# Design review: a nanobody against a staphylococcal GrpB family protein

The starting design was a nanobody modelled against a largely helical face of a GrpB family protein from Staphylococcus, using all three CDRs and part of its framework.

Target sequence: MEIEVQLYQKQWPILFEIEKSNIKAILSEEVIKIHHIGSTAVENLKAKPIIDMLVVVNKIEKIDDYNEVLMSLGYTSLGENGITGRRFFIKGENPRTHHIHIFQQDKIYEITRHIAVRDYLRKFEKIAREYEQLKEQLAQHFPDDRQNYCDGKEPFMKKLEQDALTWYLN

Starting nanobody: EVQLVESGGGLVQPGGSLTLSCAASGFTFRLYVMAWYRQAPGKKRELVAAILPDGRGLYMDSVKGRFTISRDNAKNSVYLQMNSLRAEDTAVYYCARINRVSLLPDSWGQGTLVTVSS

Structure prediction before any mutation:
Amino acid sequence: MEIEVQLYQKQWPILFEIEKSNIKAILSEEVIKIHHIGSTAVENLKAKPIIDMLVVVNKIEKIDDYNEVLMSLGYTSLGENGITGRRFFIKGENPRTHHIHIFQQDKIYEITRHIAVRDYLRKFEKIAREYEQLKEQLAQHFPDDRQNYCDGKEPFMKKLEQDALTWYLN
Amino acid sequence: EVQLVESGGGLVQPGGSLTLSCAASGFTFRLYVMAWYRQAPGKKRELVAAILPDGRGLYMDSVKGRFTISRDNAKNSVYLQMNSLRAEDTAVYYCARINRVSLLPDSWGQGTLVTVSS
Repeated sequence: MEIEVQLYQKQWPILFEIEKSNIKAILSEEVIKIHHIGSTAVENLKAKPIIDMLVVVNKIEKIDDYNEVLMSLGYTSLGENGITGRRFFIKGENPRTHHIHIFQQDKIYEITRHIAVRDYLRKFEKIAREYEQLKEQLAQHFPDDRQNYCDGKEPFMKKLEQDALTWYLN
Repeated sequence: EVQLVESGGGLVQPGGSLTLSCAASGFTFRLYVMAWYRQAPGKKRELVAAILPDGRGLYMDSVKGRFTISRDNAKNSVYLQMNSLRAEDTAVYYCARINRVSLLPDSWGQGTLVTVSS
């Protein structure tokens, strides 16, 4: 089964901190800030066990010089992977364990939307429960169908992001 | 060859203290995250605390404030100071080296038993 939504694991923040330390050691002077984002950053929220990391850097093009060193930590570079100005890295092969989203500090929208969604779910428990229930329902209906699982989440995720940004910016 | 040897386990009353030690050899100790795990009878082995190469300790909520992890890179040793021990802390405690790529334990000691009982 490919879709695995698990109970929140208390070690997820620790795993984030360990990998943050590794990333800072490699990228050193380029790193401004590293954030734990995504559902594993929301306490008591069921999630796929993937640690999503948002890395804010000075100059995005310098990150391309670090592809080989990041590969020594087990990462595969996917370039922009659909978002202009991003560098996207993945780690782990069945199961996936980490995603890194790297943005230059002036990519305000991209940075803010990730943080806003995280903080919104942390703040509003009812919304977090609704998202969790939706994910469980979709996993039950589409246990081996990643595309339909993702398609079913999309309307909720679009509204969630819009609401989170409105809340965060006001 | 990687070796991790734990010591310091024993029988202690609730509220008591113990210090666990782990002597490491066979690798460049100062470069690795080290961790303590524990396994109570009938339970899965669980993370207790981890320590980064620079000495920063990370703790599971169940032990935060009561346990302190530390390391001595000159002696290739990791320590776990356990205070305010409770019955639920009874377990075999394992020292582990954390793989730098997988972030999973890739070497274990044989374990040291801690029993907290009246």

Numbering is sequential along each chain and follows no antibody scheme. Target residues are always labelled as such, and all others belong to the binder.

V33, L47, L52 and L58 covered a helical stretch bearing target I14, E17, I18 and S21, while R56 formed a salt bridge with target E17. Framework M60 rested against target K10, Q11 and I14, and D61 lay near the like charge of target E43. In CDR3, V101 touched target L73 and made a backbone hydrogen bond to target K91, while L103 met target I18 and E19.

All structures and changes in binding described here were computed, and none was measured.

## 1. V33T

Predicted binding was stronger with V33T, and this mutant became the running best. The CDR1 side chain lay against target I18 both before and after. Threonine keeps valine's branched shape but replaces a methyl with a hydroxyl. The unchanged contact did not explain the gain.

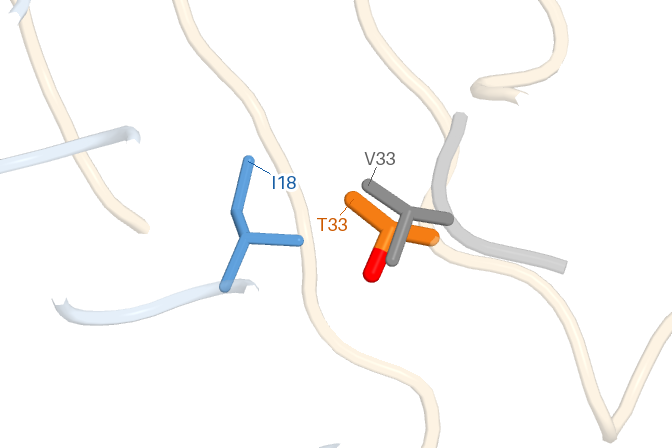
V33T beside target I18, with the old side chain in gray, the new one in orange and the target in blue. Dashes in these pictures mark polar contacts in a single prediction; only those that persist from model to model count as bonds in the text.

## 2. T28A+L52T

T28A+L52T was predicted to be neutral and was not kept. Position 28 in CDR1 had no lasting contact in either form. In CDR2, the shorter T52 retained target S21 but gave up target I18, suggesting that leucine's extra reach was dispensable.

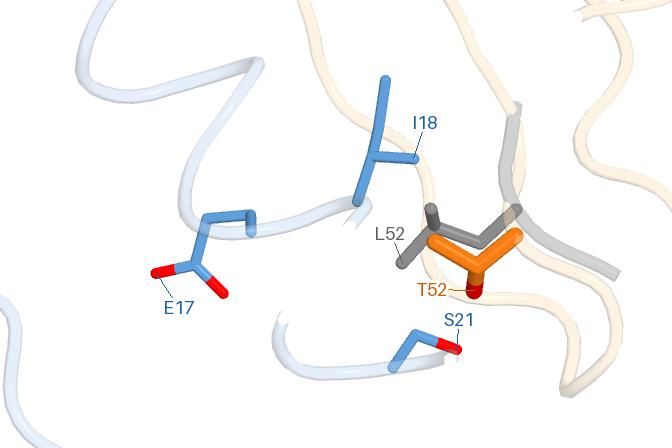
L52T with target E17, I18 and S21.

## 3. A50P+Y59I

Computed binding went down sharply with A50P+Y59I. Both CDR2 residues had been marginal contacts, A50 near target I14 and I18, and Y59 near target I14. The mutant could not be placed reliably. Either mutation may have disturbed the structure supporting the neighbouring contact residues.

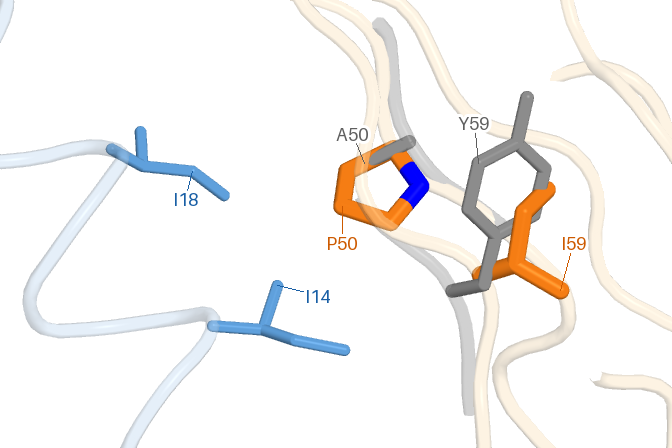
A50P+Y59I laid onto the earlier pose, with target I14 and I18.

## 4. T33M+R100T

The T33M+R100T mutant was predicted to bind far worse. T33 had rested on target I18, while R100 in CDR3 had only grazed target E19, N22, L73 and K91. No dependable complex emerged. Crowding by the longer methionine and loss of the arginine were both plausible causes, and the pair did not separate them.

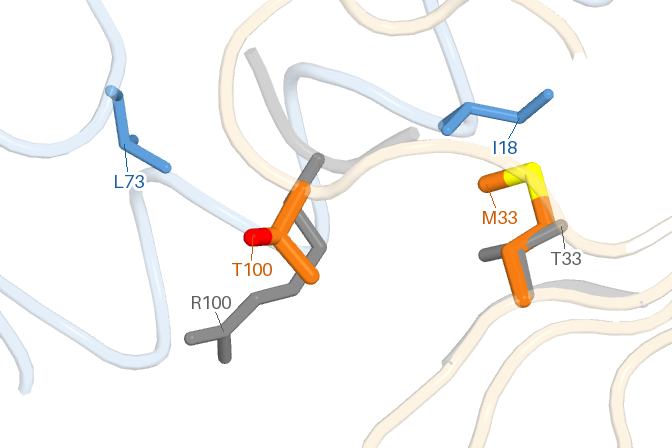
T33M+R100T overlaid on the earlier pose, with target I18 and L73.

## 5. A50I+R100Y

A50I+R100Y was predicted to be highly damaging. It put a larger side chain near target I14 and I18 and a rigid ring near target L73, where the original residues had made only glancing contact. The binding geometry became uncertain, and neither mutation could be blamed alone.

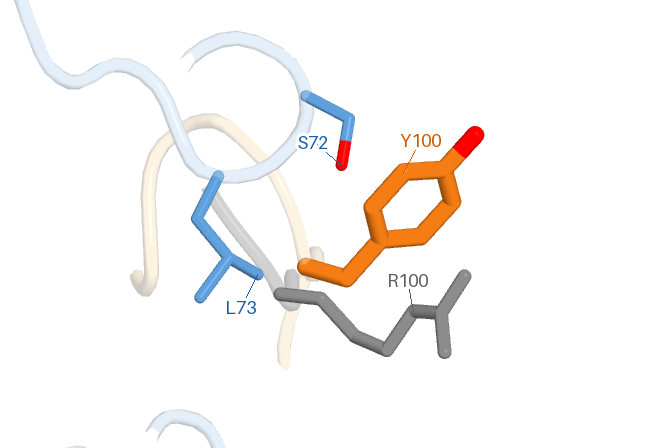
R100Y superimposed on the earlier pose, with target S72 and L73.

## 6. L58P

With L58P, predicted binding was much weaker. The CDR2 leucine had lain across target I14 and E17, and the mutant had no well-defined placement. Proline shortens the hydrophobic reach and constrains the backbone, and either effect could have undone that fit.

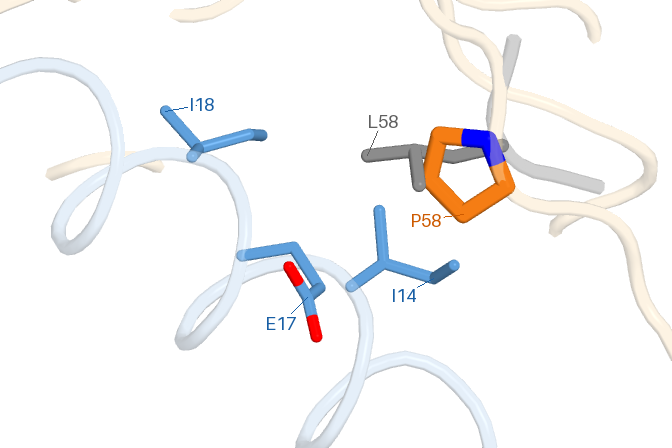
L58P with target I14, E17 and I18.

## 7. L103Y

L103Y was predicted to be strongly deleterious. In the running best, this CDR3 leucine sat against target E19 on the helix and target H98 on a strand. Tyrosine gave no trustworthy arrangement, perhaps because the space suited a compact, nonpolar side chain.

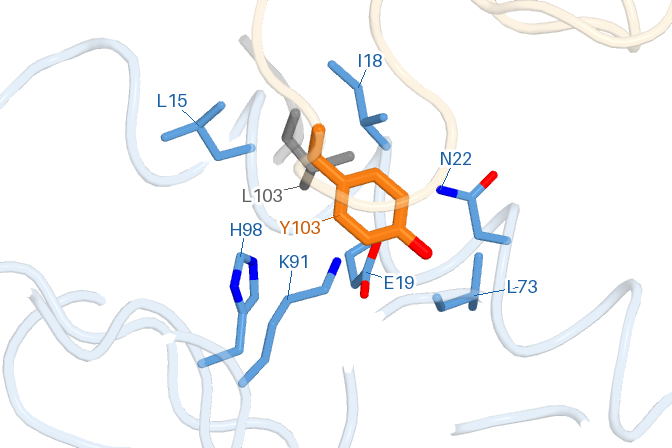
L103Y laid onto the earlier pose, among target residues including I18, E19, K91 and H98.

## 8. L58V

Computed binding fell steeply with L58V, and the nanobody's position was left unresolved. Valine is still hydrophobic, but it is shorter and branches closer to the backbone. Covering target I14 and E17 therefore seemed to depend on leucine's length and shape.

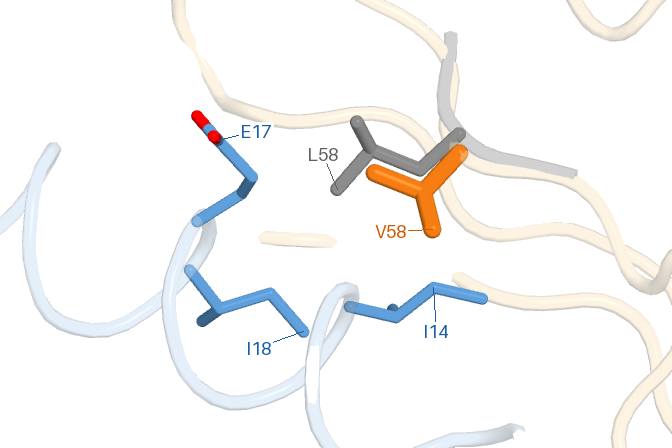
L58V overlaid on the earlier pose, with target I14, E17 and I18.

## 9. V101P

V101P made predicted binding far weaker. Valine had supplied both a nonpolar contact with target L73 and a backbone hydrogen bond to target K91. Proline lacks an amide hydrogen and restricts loop shape, so it may have disrupted this arrangement, although the mutant's model was too uncertain to show how.

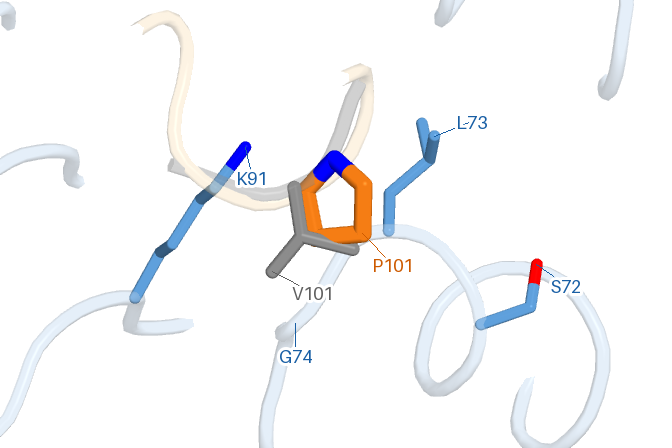
V101P with target S72, L73, G74 and K91.

## 10. Y59R+R100N

The pair Y59R+R100N was predicted to be very damaging. It added a positive charge in CDR2, near target I14, and removed one from CDR3, near target E19. No convincing complex remained, and the faint original contacts did not account for so large a loss.

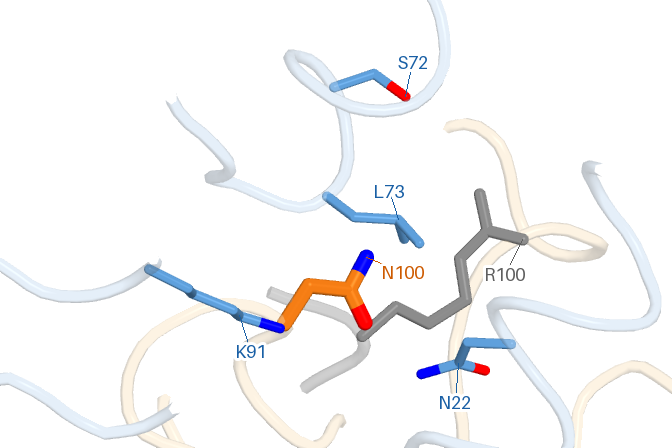
R100N with target N22, S72, L73 and K91.

## 11. R56D

The R56D mutant was predicted to bind much worse. The CDR2 arginine had paired with target E17, and with aspartate the nanobody found no reliable position. Repulsion between the two carboxylates was a likely cause.

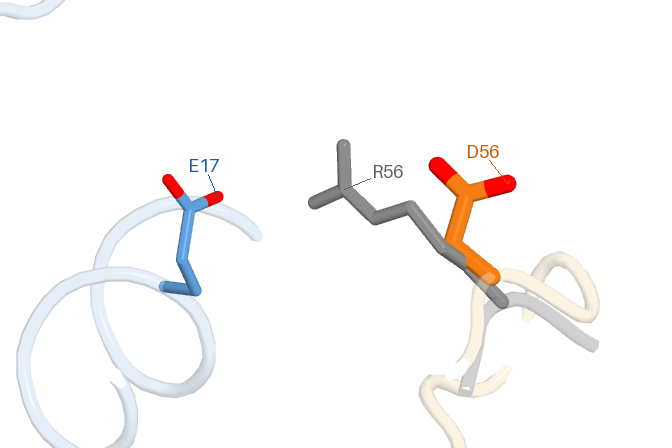
R56D with target E17.

## 12. L52I+L58M

Computed binding went down with L52I+L58M. I52 still met target I18 and S21, M58 still met target I14 and E17, and D61 even gained a salt bridge with target K10. The contacts alone did not explain the decline, though altered branching or methionine's flexibility may have loosened the fit.

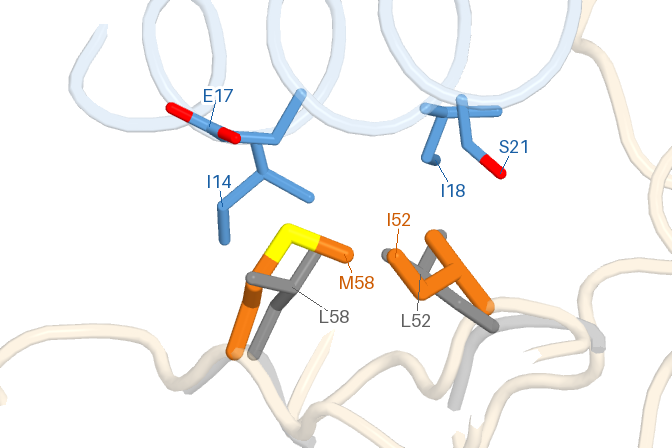
L52I+L58M with target I14, E17, I18 and S21.

## 13. R56N

R56N was predicted to be tolerated, with about the same binding, and the running best stayed as it was. Asparagine lost the salt bridge to target E17 and formed no stable replacement. The bridge thus appeared optional, which suggested that R56D had suffered mainly from its negative charge.

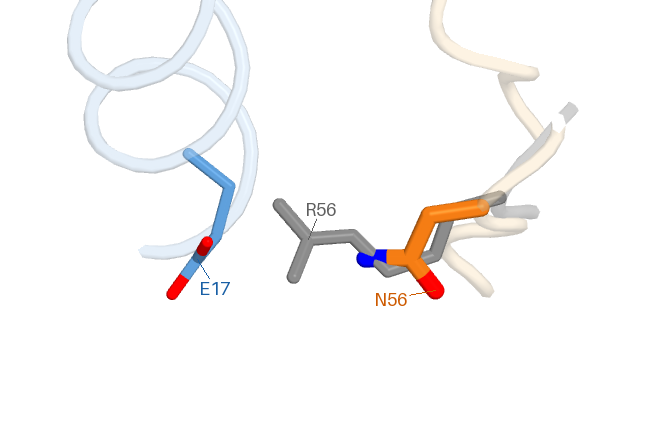
R56N with target E17.

## 14. L103K

Predicted binding was far weaker with L103K. Although leucine had touched the acidic target E19 as well as target H98, lysine yielded no credible complex. Taken with L103Y, this suggested a site that favored nonpolar packing despite its polar neighbours.

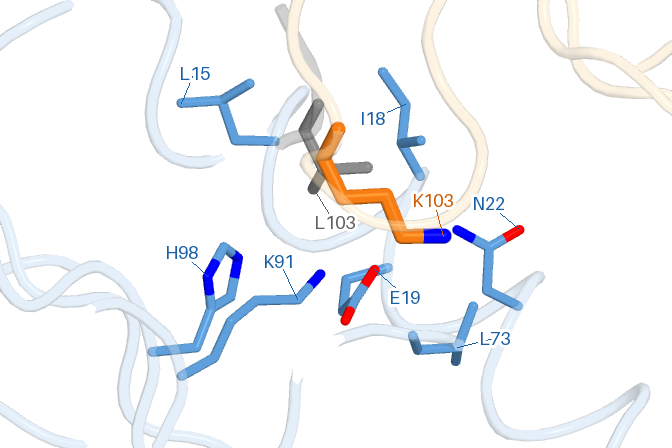
L103K laid onto the earlier pose, among target residues including I18, E19, K91 and H98.

## 15. R100Y

On its own, R100Y was predicted to be severely deleterious, and the binding mode became unclear. This mutation was therefore enough to cause a large loss without A50I. Arginine's light contacts with target E19, N22, L73 and K91 gave no clear reason, but its charge or its influence on CDR3 shape may have mattered.

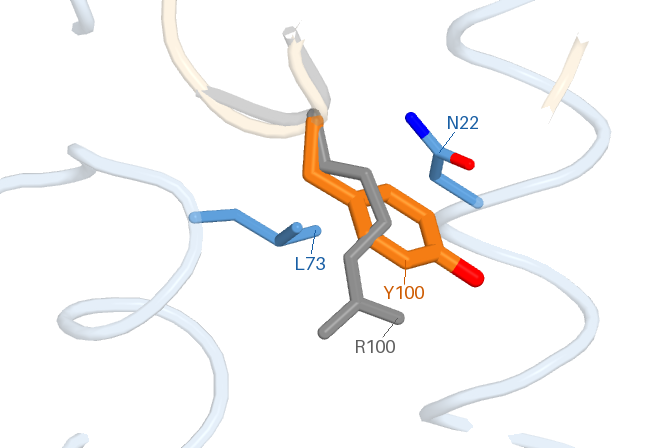
R100Y with target N22 and L73.

## 16. L52T+P53L

Computed binding went up greatly with L52T+P53L, and both mutations joined V33T in the running best. T52 kept target S21 and released target I18. P53 had only brushed target S21, whereas L53 also reached lightly toward target N22 and A25. Elsewhere, R100 settled against target L73, M60 left target K10, and D61 was no longer close to target E43.

L52T had been neutral alongside T28A, which pointed to P53L or to the combination, but P53L was never tried alone. Replacing the proline may have let CDR2 relax and the nanobody sit better on the helix.

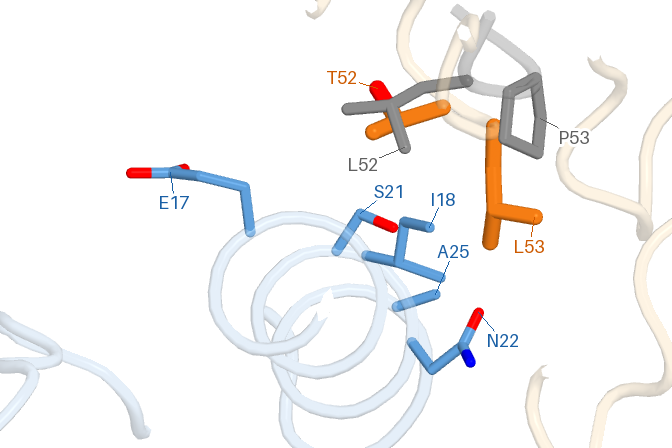
L52T+P53L with target E17, I18, S21, N22 and A25.

## 17. R100Y

Made on the new running best, the R100Y mutant was again predicted to bind far worse. Tyrosine kept the contact with target L73 and added a backbone hydrogen bond to target K91, while D54 gained a hydrogen bond to target S21. M60 returned to target K10, and D61 again approached target E43. That like-charge pairing may have contributed, but the contacts did not explain the size of the loss.

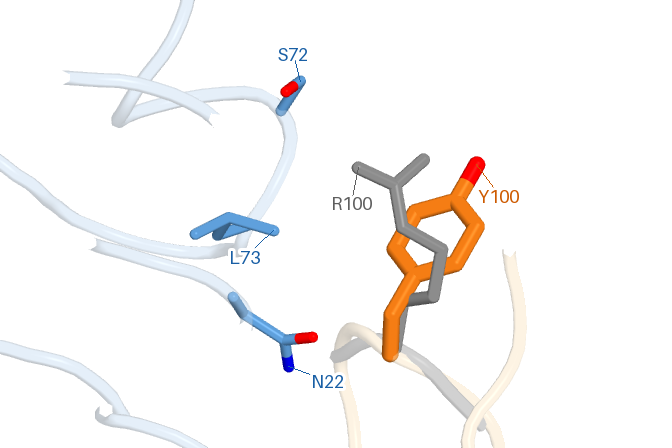
R100Y with target N22, S72 and L73.

## The best design and what the target wants

The best design overall was V33T+L52T+P53L, with much stronger predicted binding than the start and a confidently modelled interface.

Final nanobody: EVQLVESGGGLVQPGGSLTLSCAASGFTFRLYTMAWYRQAPGKKRELVAAITLDGRGLYMDSVKGRFTISRDNAKNSVYLQMNSLRAEDTAVYYCARINRVSLLPDSWGQGTLVTVSS

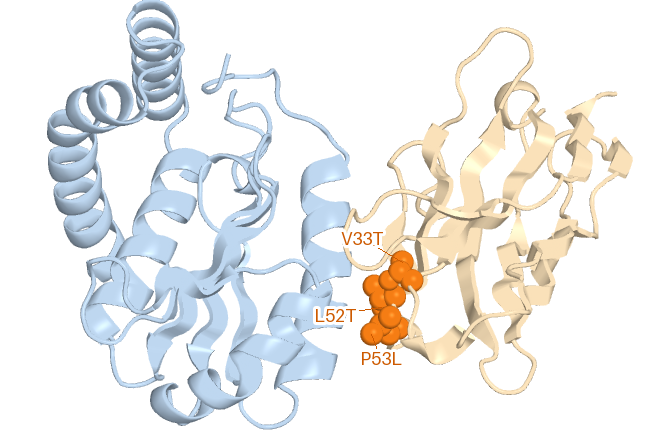
The whole final complex, with the target in pale blue, the binder in pale orange and the side chains of V33T+L52T+P53L as orange spheres.

The predictions favored closely fitted coverage of target I14 and I18, supplied by T33, L47, L58 and M60, although L47 and M60 were never varied. Threonine was preferred to valine at 33, and leucine to valine or proline at 58. Near target S21, the favored pair was a small threonine at 52 with leucine at 53.

In CDR3, the predictions favored R100 and V101 against target L73, a backbone at 101 able to hydrogen-bond to target K91, and nonpolar L103 against target E19. Every mutant lacking R100 fared much worse, while position 56 accepted neutral asparagine despite losing its salt bridge. The changes they argued against were aspartate at 56, proline at 58 or 101, valine at 58, tyrosine at 100, and tyrosine or lysine at 103. Mutations at 50 and 59 appeared only in damaging pairs, so their individual effects remained unknown.